Researcher: The target is a nitroreductase from Mycenaceae: MSASYLDAITVRRSNYALTNKSSVSDEKLQNIIKHAVKHCPTPFNSQTSRVILVTGATHIKLWEAVIGALLPMIPEGNTWTHFAGLLDLHKGGYGSVMFFEDQAIVDGIIQKQPFVANQFPDWNKNAAGILHATIWTAFSLEGLAATLQHPPLTAEMIAGLNLGFDVPSTWKSTAILPFGDPAAPPKEKTFSPVEDRFKVAKS

The starting binder is a nanobody: EVQLQASGGGLVQAGGSLRLSCAASRSLSDFVAMGWYRQAPGKQRELVASIVSSLPPLYPDSVKGRFAISRDNAENTVYLQMNSLKPEDTAVYYCNTADRRGEEFWGQGTQVTVSS

Predicted starting complex, target first:
């Protein structure tokens, strides 16, 4: 019974070759995201994750803001063309899933449960990663290319997108998933020995 | 596989001009980014010009206003126009590209020597 889930995580790959098209309807994209947000686990069932789906002009504005923030920070060394090119590839996609964690909820739980104050932020990041991987895998199963990106995303940058609703200042960006129909398959992948990464202890 | 052929280097007097060419084995539309780099003896390779699809050309301060990157899609060629050349511009010049998968390709260098 787990074989179908294990097949799904095998299928998920980083694929940078995005197009500005989606063979998956917007309704289906939204339904996948809503299902994942509802069912992905969070510590204490805290339900801290927040998600914004952007497409069209808003997706382009997002990546223009990210490019504007990051290019001045990239050293003008022998890898600049590569990094600038990667950022531009994301802008060329159909859309992006923006992931956030609501820090107000995190802080509230720490106040109520001070003995977990040192651990809960890490558990919150773990939950964010579960949601990131879940949506990315589901999009990959639908045949979309996607990569998971972690640019800085400030409140000023978010305000500049003109989303048509307030984004609370307590929402901390954790990742962005640009996606679209693939222009090419992902690169071949190699694996280090699993036995170096997994041990069994008997007794 | 992508091949890049850089050419157009040579000896030029200070204050002179030179145009480098980088011919690609594929359509330039296959690439999201293109750049020119240089490496002087005993120094690290450094960027001198770049084109990224949705961005204006980028130049470091050391060459801004003197160098210009351009492309000819019909000839699958990227150019570097170098004006007001200085002895400090003496280096081997390399072109590179990045494709839609983010893979980077490098050409062989062409020597530029600027005499005082």
């Amino acid at each position: 019974m787990s074989a179908s889930y294990l097949d799904a995580i095998t299928v998920r790959r980083s694929n940078y070759a995005l197009t500005n098209k989606s063979s998956v309807s917007d309704e289906k994209l939204q339904n996948i995201i809503k299902h994942a947000v509802k069912h992905c686990p969070t510590p204490f069932n805290s339900q801290t994750s927040r998600v914004i789906l952007v497409t069209g002009a808003t997706h382009i504005k997002l990546w223009e803001a990210v490019i504007g923030a990051l290019l001045p920070m990239i050293p003008e060394g022998n890898t600049w063309t590569h990094f600038a090119g990667l950022l531009d590839l994301h802008k060329g996609g159909y859309g992006s899933v923006m992931f956030f964690e609501d820090q107000a909820i995190v802080d509230g739980i720490i106040q109520k449960q001070p003995f977990v104050a040192n651990q809960f932020p890490d558990w919150n990041k773990n939950a964010a990663g579960i949601l990131h991987a879940t949506i990315w895998t589901a999009f990959s199963l639908e045949g979309l290319a996607a990569t998971l990106q972690h640019p800085p995303l400030t409140a000023e940058m978010i305000a500049g997108l003109n989303l048509g609703f307030d984004v609370p200042s307590t929402w901390k960006s954790t990742a962005i998933l640009p996606f679209g129909d693939p222009a090419a398959p992902p690169k071949e992948k190699t694996f280090s020995p699993v036995e170096d990464r997994f041990k069994v202890a008997k007794s | 596989e992508v091949q890049l052929q850089a050419s157009g280097g040579g000896l030029v007097q200070a204050g002179g001009s030179l145009r480098l060419s980088c011919a690609a084995s594929r359509s330039l539309s296959d690439f999201v980014a293109m750049g020119w780099y240089r490496q002087a003896p005993g120094k690290q390779r450094e960027l001198v010009a770049s084109i990224v699809s949705s961005l204006p050309p980028l130049y470091p301060d050391s060459v801004k206003g003197r160098f210009a990157i351009s492309r000819d899609n019909a000839e699958n060629t990227v150019y570097l126009q170098m004006n007001s050349l200085k002895p400090e511009d003496t280096a081997v010049y390399y072109c590179n590209t990045a494709d839609r998968r983010g893979e980077e390709f490098w050409g062989q260098g062409t020597q530029v020597t600027v005499s005082s």

How does it sit?

Modeller: It has no reliable placement, so its contacts are unknown. All structures and outcomes here are computed, and none of these binders has been made or tested. Numbering runs sequentially along each chain, without an antibody scheme. Each variant is compared with the parent, the best design so far.

Researcher: D99N neutralizes Asp99 in the binder's CDR3 loop, with no known partner. How well does this variant bind?

Modeller: Less well, by prediction. It remains unplaced, so contacts offer no explanation.

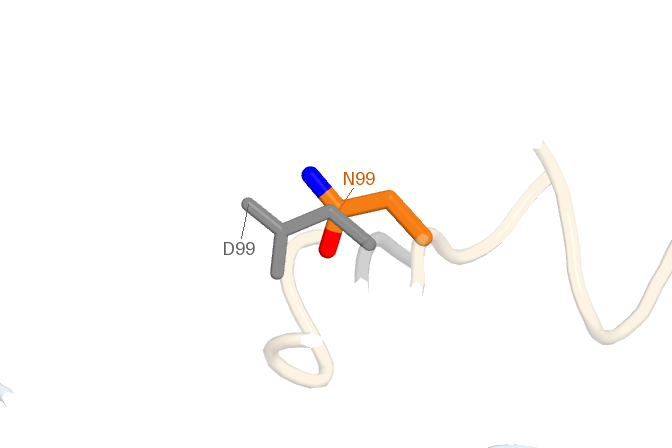
D99N has no target residue near enough to draw; close-ups show old side chains in gray, new ones in orange and target residues in blue. The close-ups each come from a single predicted structure, whose polar contacts are dashed; the text follows the consensus of the predictions, so the two can differ.

Researcher: N96L makes CDR3's Asn96, also without known contacts, hydrophobic. What happens to engagement?

Modeller: It is expected to weaken. No dependable pose emerges to show why.

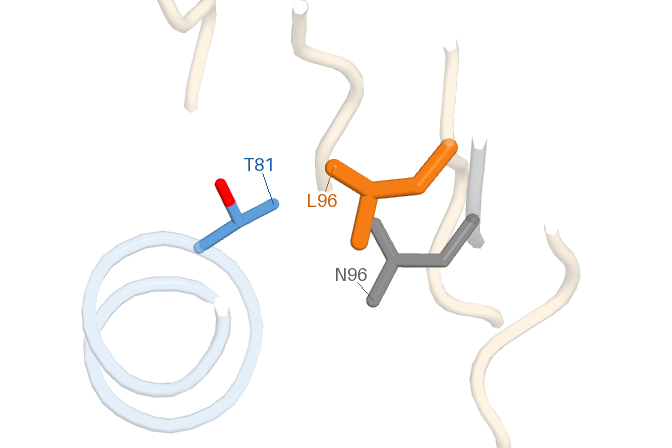
N96L is shown with target Thr81.

Researcher: True or false: V32Y, putting an aromatic ring at the unplaced Val32 in CDR1, costs binding.

Modeller: True, in the prediction. The placement stays uncertain, as does the cause.

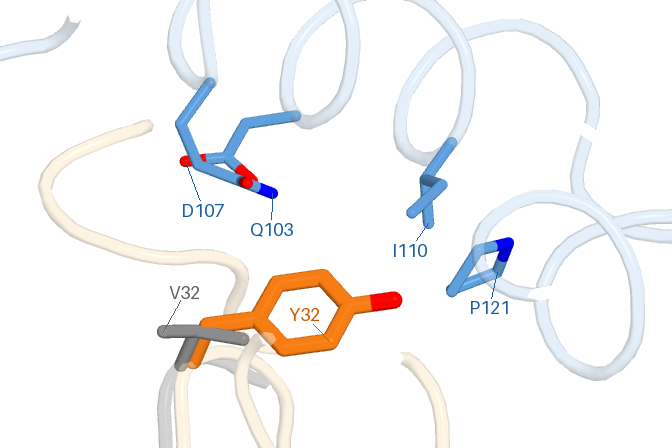
V32Y is shown with target Gln103, Asp107, Ile110 and Pro121, the old binder laid onto the new pose.

Researcher: G35L adds a side chain at CDR1's Gly35, which has no assigned partner. How does it bind?

Modeller: Predicted binding is poorer, again without a settled pose. Leucine may be too bulky here, but that is a guess.

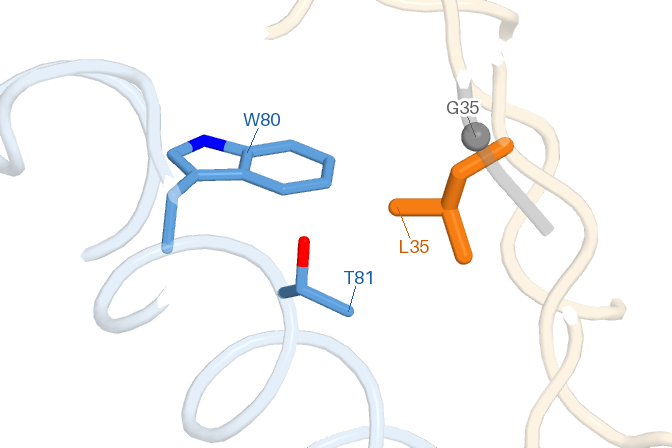
G35L is shown with target Trp80 and Thr81.

Researcher: Predict engagement after S50D, which charges CDR2's Ser50, its contacts likewise unknown.

Modeller: Weaker engagement is expected, with no trustworthy interface to interpret.

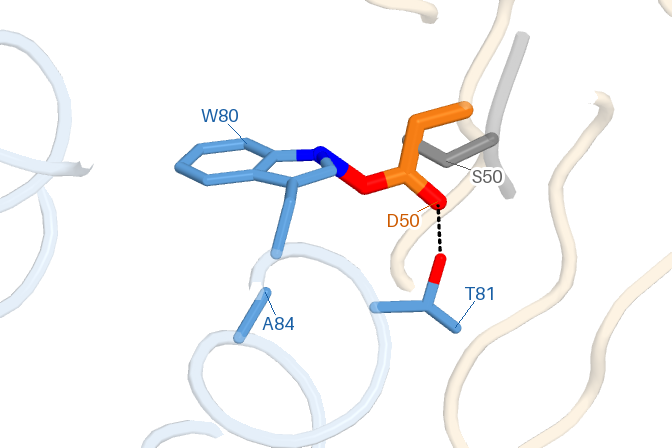
S50D is shown with target Trp80, Thr81 and Ala84.

Researcher: R101K keeps the positive charge of CDR3's unplaced Arg101. Does it cost binding?

Modeller: Yes, computed binding falls, and the pose stays unresolved. Charge alone apparently cannot replace this arginine.

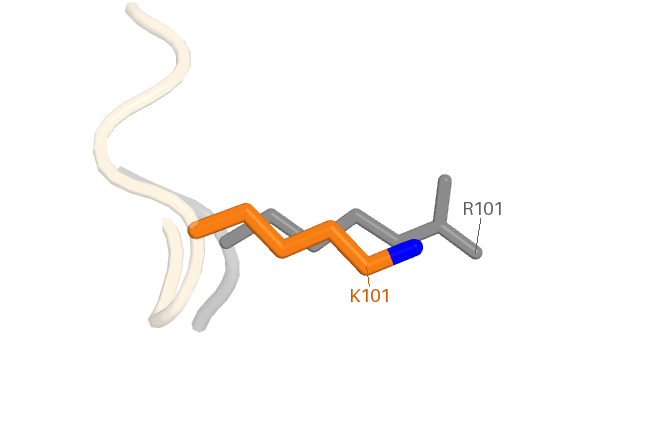
R101K is shown with the old binder laid onto the new pose and no target residue near enough to draw.

Researcher: A98L enlarges CDR3's Ala98, which has no established contact. How well does that bind?

Modeller: Better, by prediction, and it becomes the parent. The binder now has a defined pose, with its Leu98 against target His82, Gly85 and Leu86. Glycine leaves room on that helix face, which leucine plausibly fills.

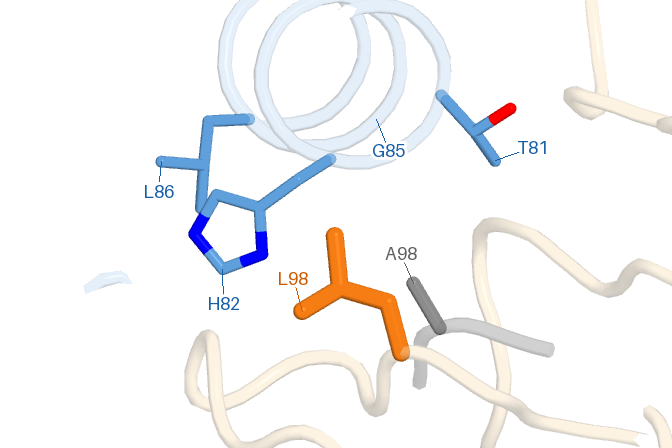
A98L is shown with target Thr81, His82, Gly85 and Leu86.

Researcher: In this parent, CDR3's Arg100 hydrogen-bonds backbone to backbone with target Ala17, and also bonds to target Leu18's backbone. What does R100K do to engagement?

Modeller: Predicted engagement is about the same, so the parent stays. Lys100 rests against target Leu89, while binder Leu98 loses target Leu86 and binder Arg101 loses its bond to target Pro185's backbone. Gains and losses may cancel.

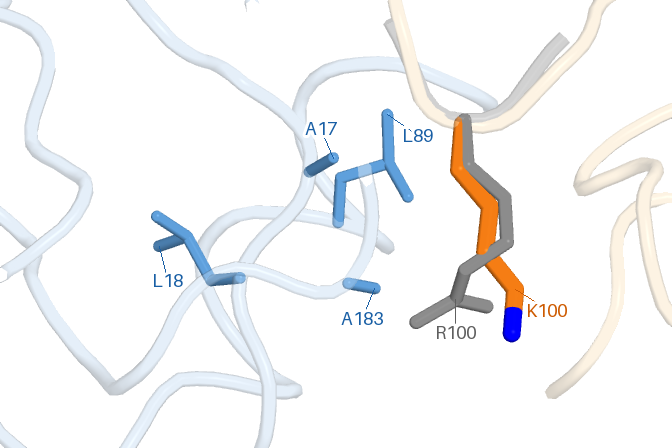
R100K is shown with target Ala17, Leu18, Leu89 and Ala183.

Researcher: A33N+R100L replaces that same arginine and CDR1's Ala33, which grazes target Thr81 and Gly85. True or false: binding suffers.

Modeller: True, the predicted loss is large, and the pose becomes unreliable. Asparagine may crowd the helix, or leucine may suit the target's polar backbone poorly; their effects cannot be separated.

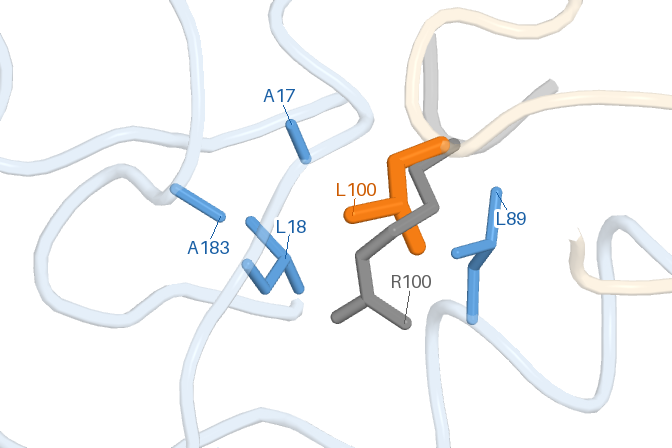
R100L is shown with target Ala17, Leu18, Leu89 and Ala183.

Researcher: L98G+D99Y alters CDR3's helix-contacting Leu98 and Asp99, which brushes target Leu89. How does it bind?

Modeller: Less well, as modelled, with no stable placement. Removing leucine's packing is a likely cause, though tyrosine may contribute.

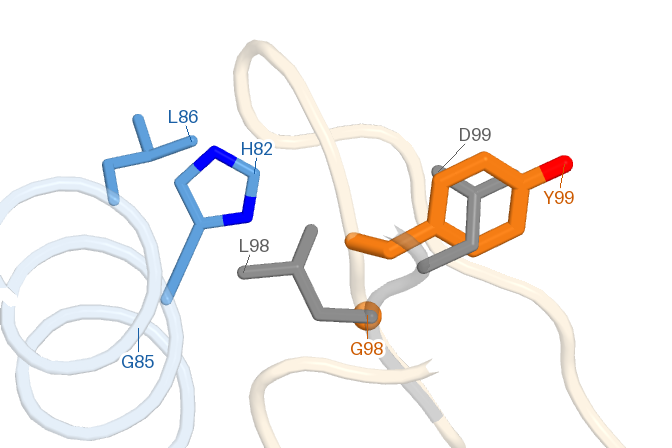
L98G+D99Y is laid onto the parent's pose, with target His82, Gly85 and Leu86.

Researcher: E104D shortens CDR3's Glu104, in marginal contact with target His82. What follows for engagement?

Modeller: It is predicted to strengthen, and E104D is carried forward. Asp104 lies against target His82 and hydrogen-bonds to it, although binder Arg101 loses its bond to target Pro185. The shorter side chain probably positions the carboxylate better.

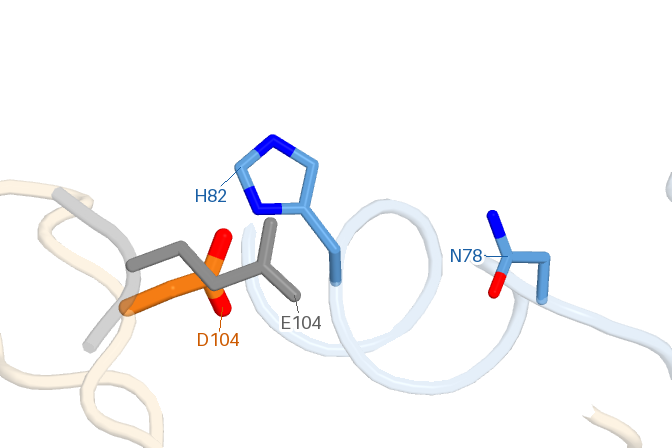
E104D is shown with target Asn78 and His82.

Researcher: Binder Ser50 sits against target Trp80 and hydrogen-bonds to target Thr81. Would S50M cost binding?

Modeller: Yes, a great deal by prediction, and the pose is no longer dependable. Methionine lacks the hydroxyl and probably needs more room than the helix allows.

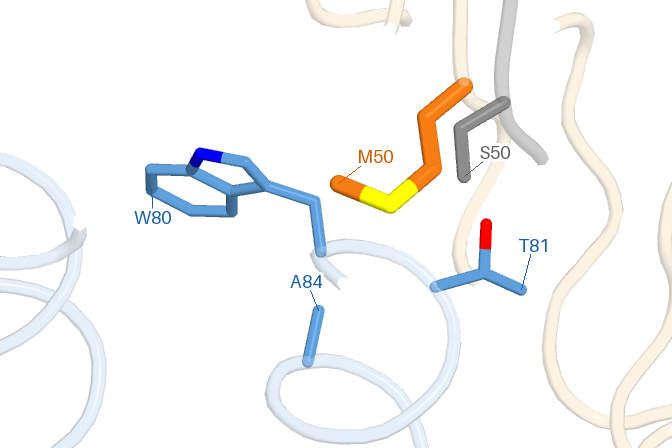
S50M is shown with target Trp80, Thr81 and Ala84.

Researcher: Binder Arg101 leans on Ala184 in a target loop. How is binding after R101F?

Modeller: Much worse in the model, with placement uncertain. A rigid, uncharged ring may suit this loop poorly, since it cannot donate hydrogen bonds to the backbone.

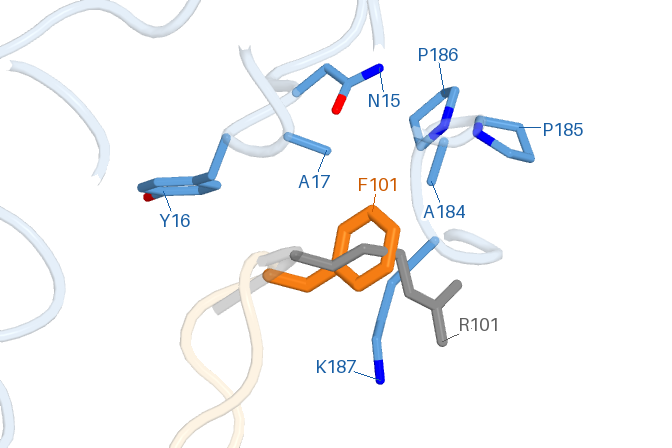
R101F is shown with target residues including Tyr16, Ala17, Ala184 and Pro185.

Researcher: CDR2's Leu55 lightly contacts target Ile67, Leu71 and Ala84. Binder Arg100 bonds to target Ala17 and Leu18 and meets target Leu89. Predict engagement for L55M+R100N.

Modeller: Far weaker engagement is expected, without a clear pose. Asparagine may lack the reach or charge that arginine and lysine share, but methionine could also be responsible.

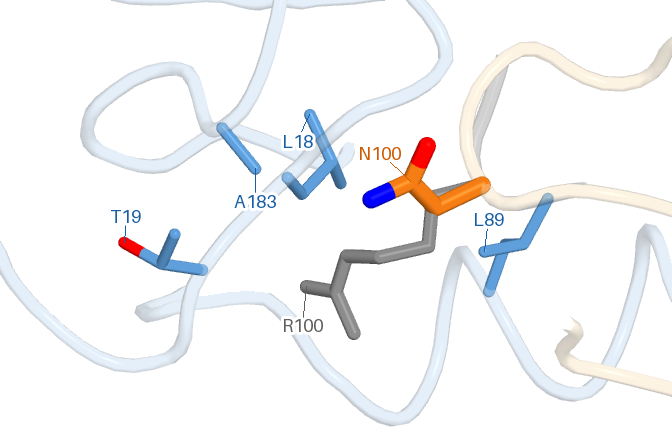
R100N is laid onto the parent's pose, with target Leu18, Thr19, Leu89 and Ala183.

Researcher: CDR2's Pro57 makes no consistent target contact. True or false: P57T costs binding.

Modeller: False; predicted binding improves, making this the parent. Thr57 has no lasting contact either, but binder Ser54's backbone gains a hydrogen bond to target Asp88, while binder Ser50 loses its bond to target Thr81. Removing proline's constraint may let the loop settle differently.

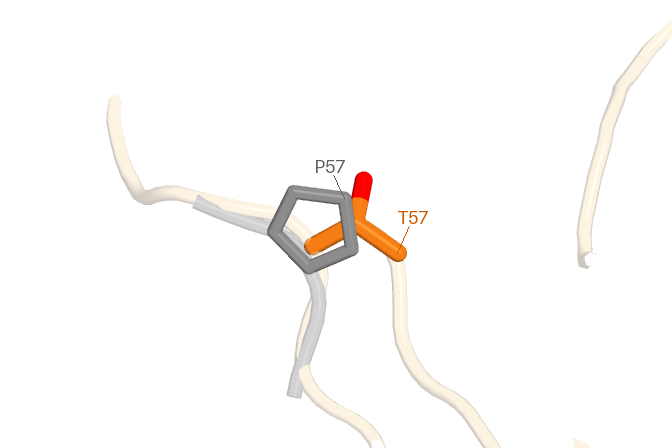
P57T is shown with no target residue near enough to draw.

Researcher: Binder Arg101 now lies along target Ala184, Pro185 and Lys187, bonding to Pro185's backbone. How well does R101K bind in this setting?

Modeller: Far less well, by prediction, and the placement becomes doubtful. With both lysine and phenylalanine faring poorly, arginine's flat, hydrogen-bonding guanidinium group seems to matter.

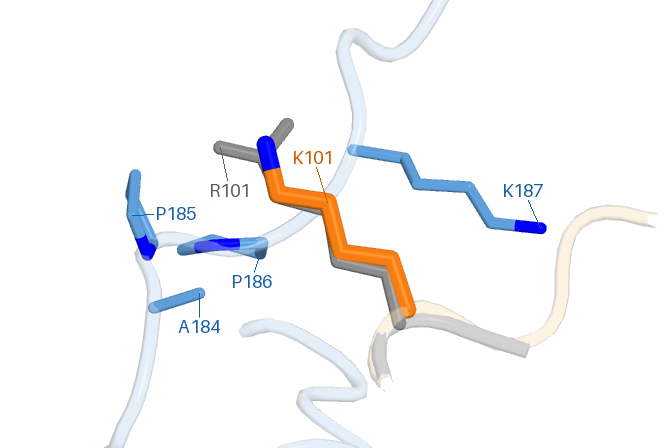
R101K is laid onto the parent's pose, with target Ala184, Pro185, Pro186 and Lys187.

Researcher: Binder Ser50 still touches target Trp80. What does S50Y do to engagement?

Modeller: Computed engagement drops sharply. Tyr50 keeps that contact, but binder framework Leu47 loses its backbone-to-backbone bond with target Glu76. The ring may push the surfaces apart; aspartate and methionine, which also fare worse, are likewise larger than serine.

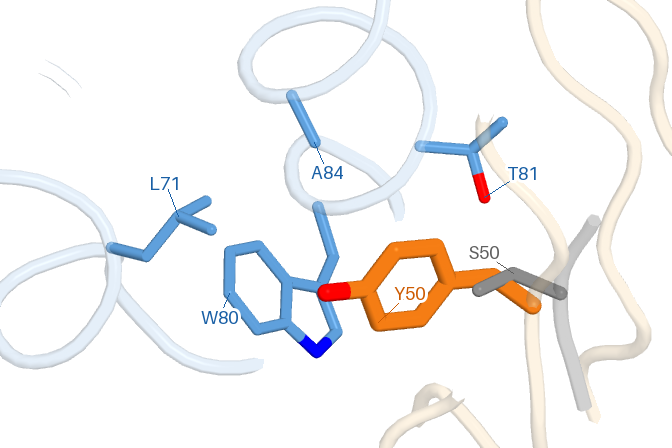
S50Y is shown with target Leu71, Trp80, Thr81 and Ala84.

Researcher: In CDR2, Ser53 skims target Asp88, and Leu58 rests on target Glu76 and Trp80. Does S53R+L58K cost binding?

Modeller: No, predicted binding rises greatly, and both changes are kept. Arg53 forms a salt bridge with target Asp88, and Lys58 forms one with target Glu76 while preserving leucine's contacts. Binder Ser50 regains its bond to target Thr81 and binder Leu55 settles against target Leu71, though binder Leu98 loses target Leu86. Complementary charge probably helps, but neither change can be credited alone.

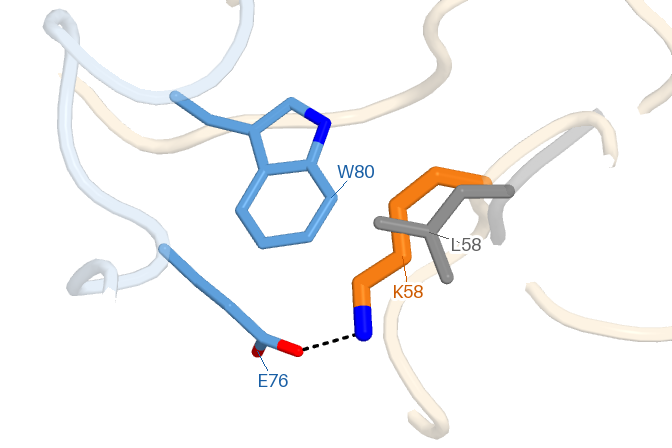
L58K is shown with target Glu76 and Trp80.

Researcher: Which design is best overall?

Modeller: The one carrying S53R+P57T+L58K+A98L+E104D, with a confidently modelled interface and far better predicted binding than the start: EVQLQASGGGLVQAGGSLRLSCAASRSLSDFVAMGWYRQAPGKQRELVASIVRSLPTKYPDSVKGRFAISRDNAENTVYLQMNSLKPEDTAVYYCNTLDRRGEDFWGQGTQVTVSS

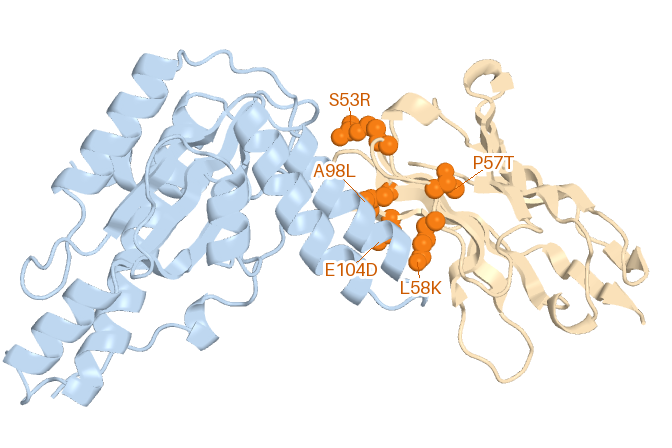
The whole final complex shows the target in pale blue, the binder in pale orange and side chains differing from the start as orange spheres.

Researcher: What does this target want from a binder?

Modeller: The predictions favor covering the target helix around Trp80 to Leu89. On the binder, that means leucine at 98 over target Gly85, a short acid at 104 beside target His82, and a small serine at 50 by target Thr81. Binder Val32, Val52 and Leu55 add hydrophobic contact, and binder Ser54 hydrogen-bonds to target Asp88 and Lys91. In the framework, Tyr37 bonds to target Thr81, Leu47 pairs with target Glu76's backbone, and Arg45 and Trp106 meet target Asn78.

They also favor long, positive side chains at binder positions 53 and 58, taken together, facing target Asp88 and Glu76, and threonine over proline at binder position 57. Toward the target's loops, binder position 101 prefers arginine, while 100 tolerates arginine or lysine. They argue against enlarging binder Ser50, replacing binder Arg101, or assuming that side chains of equal charge are interchangeable.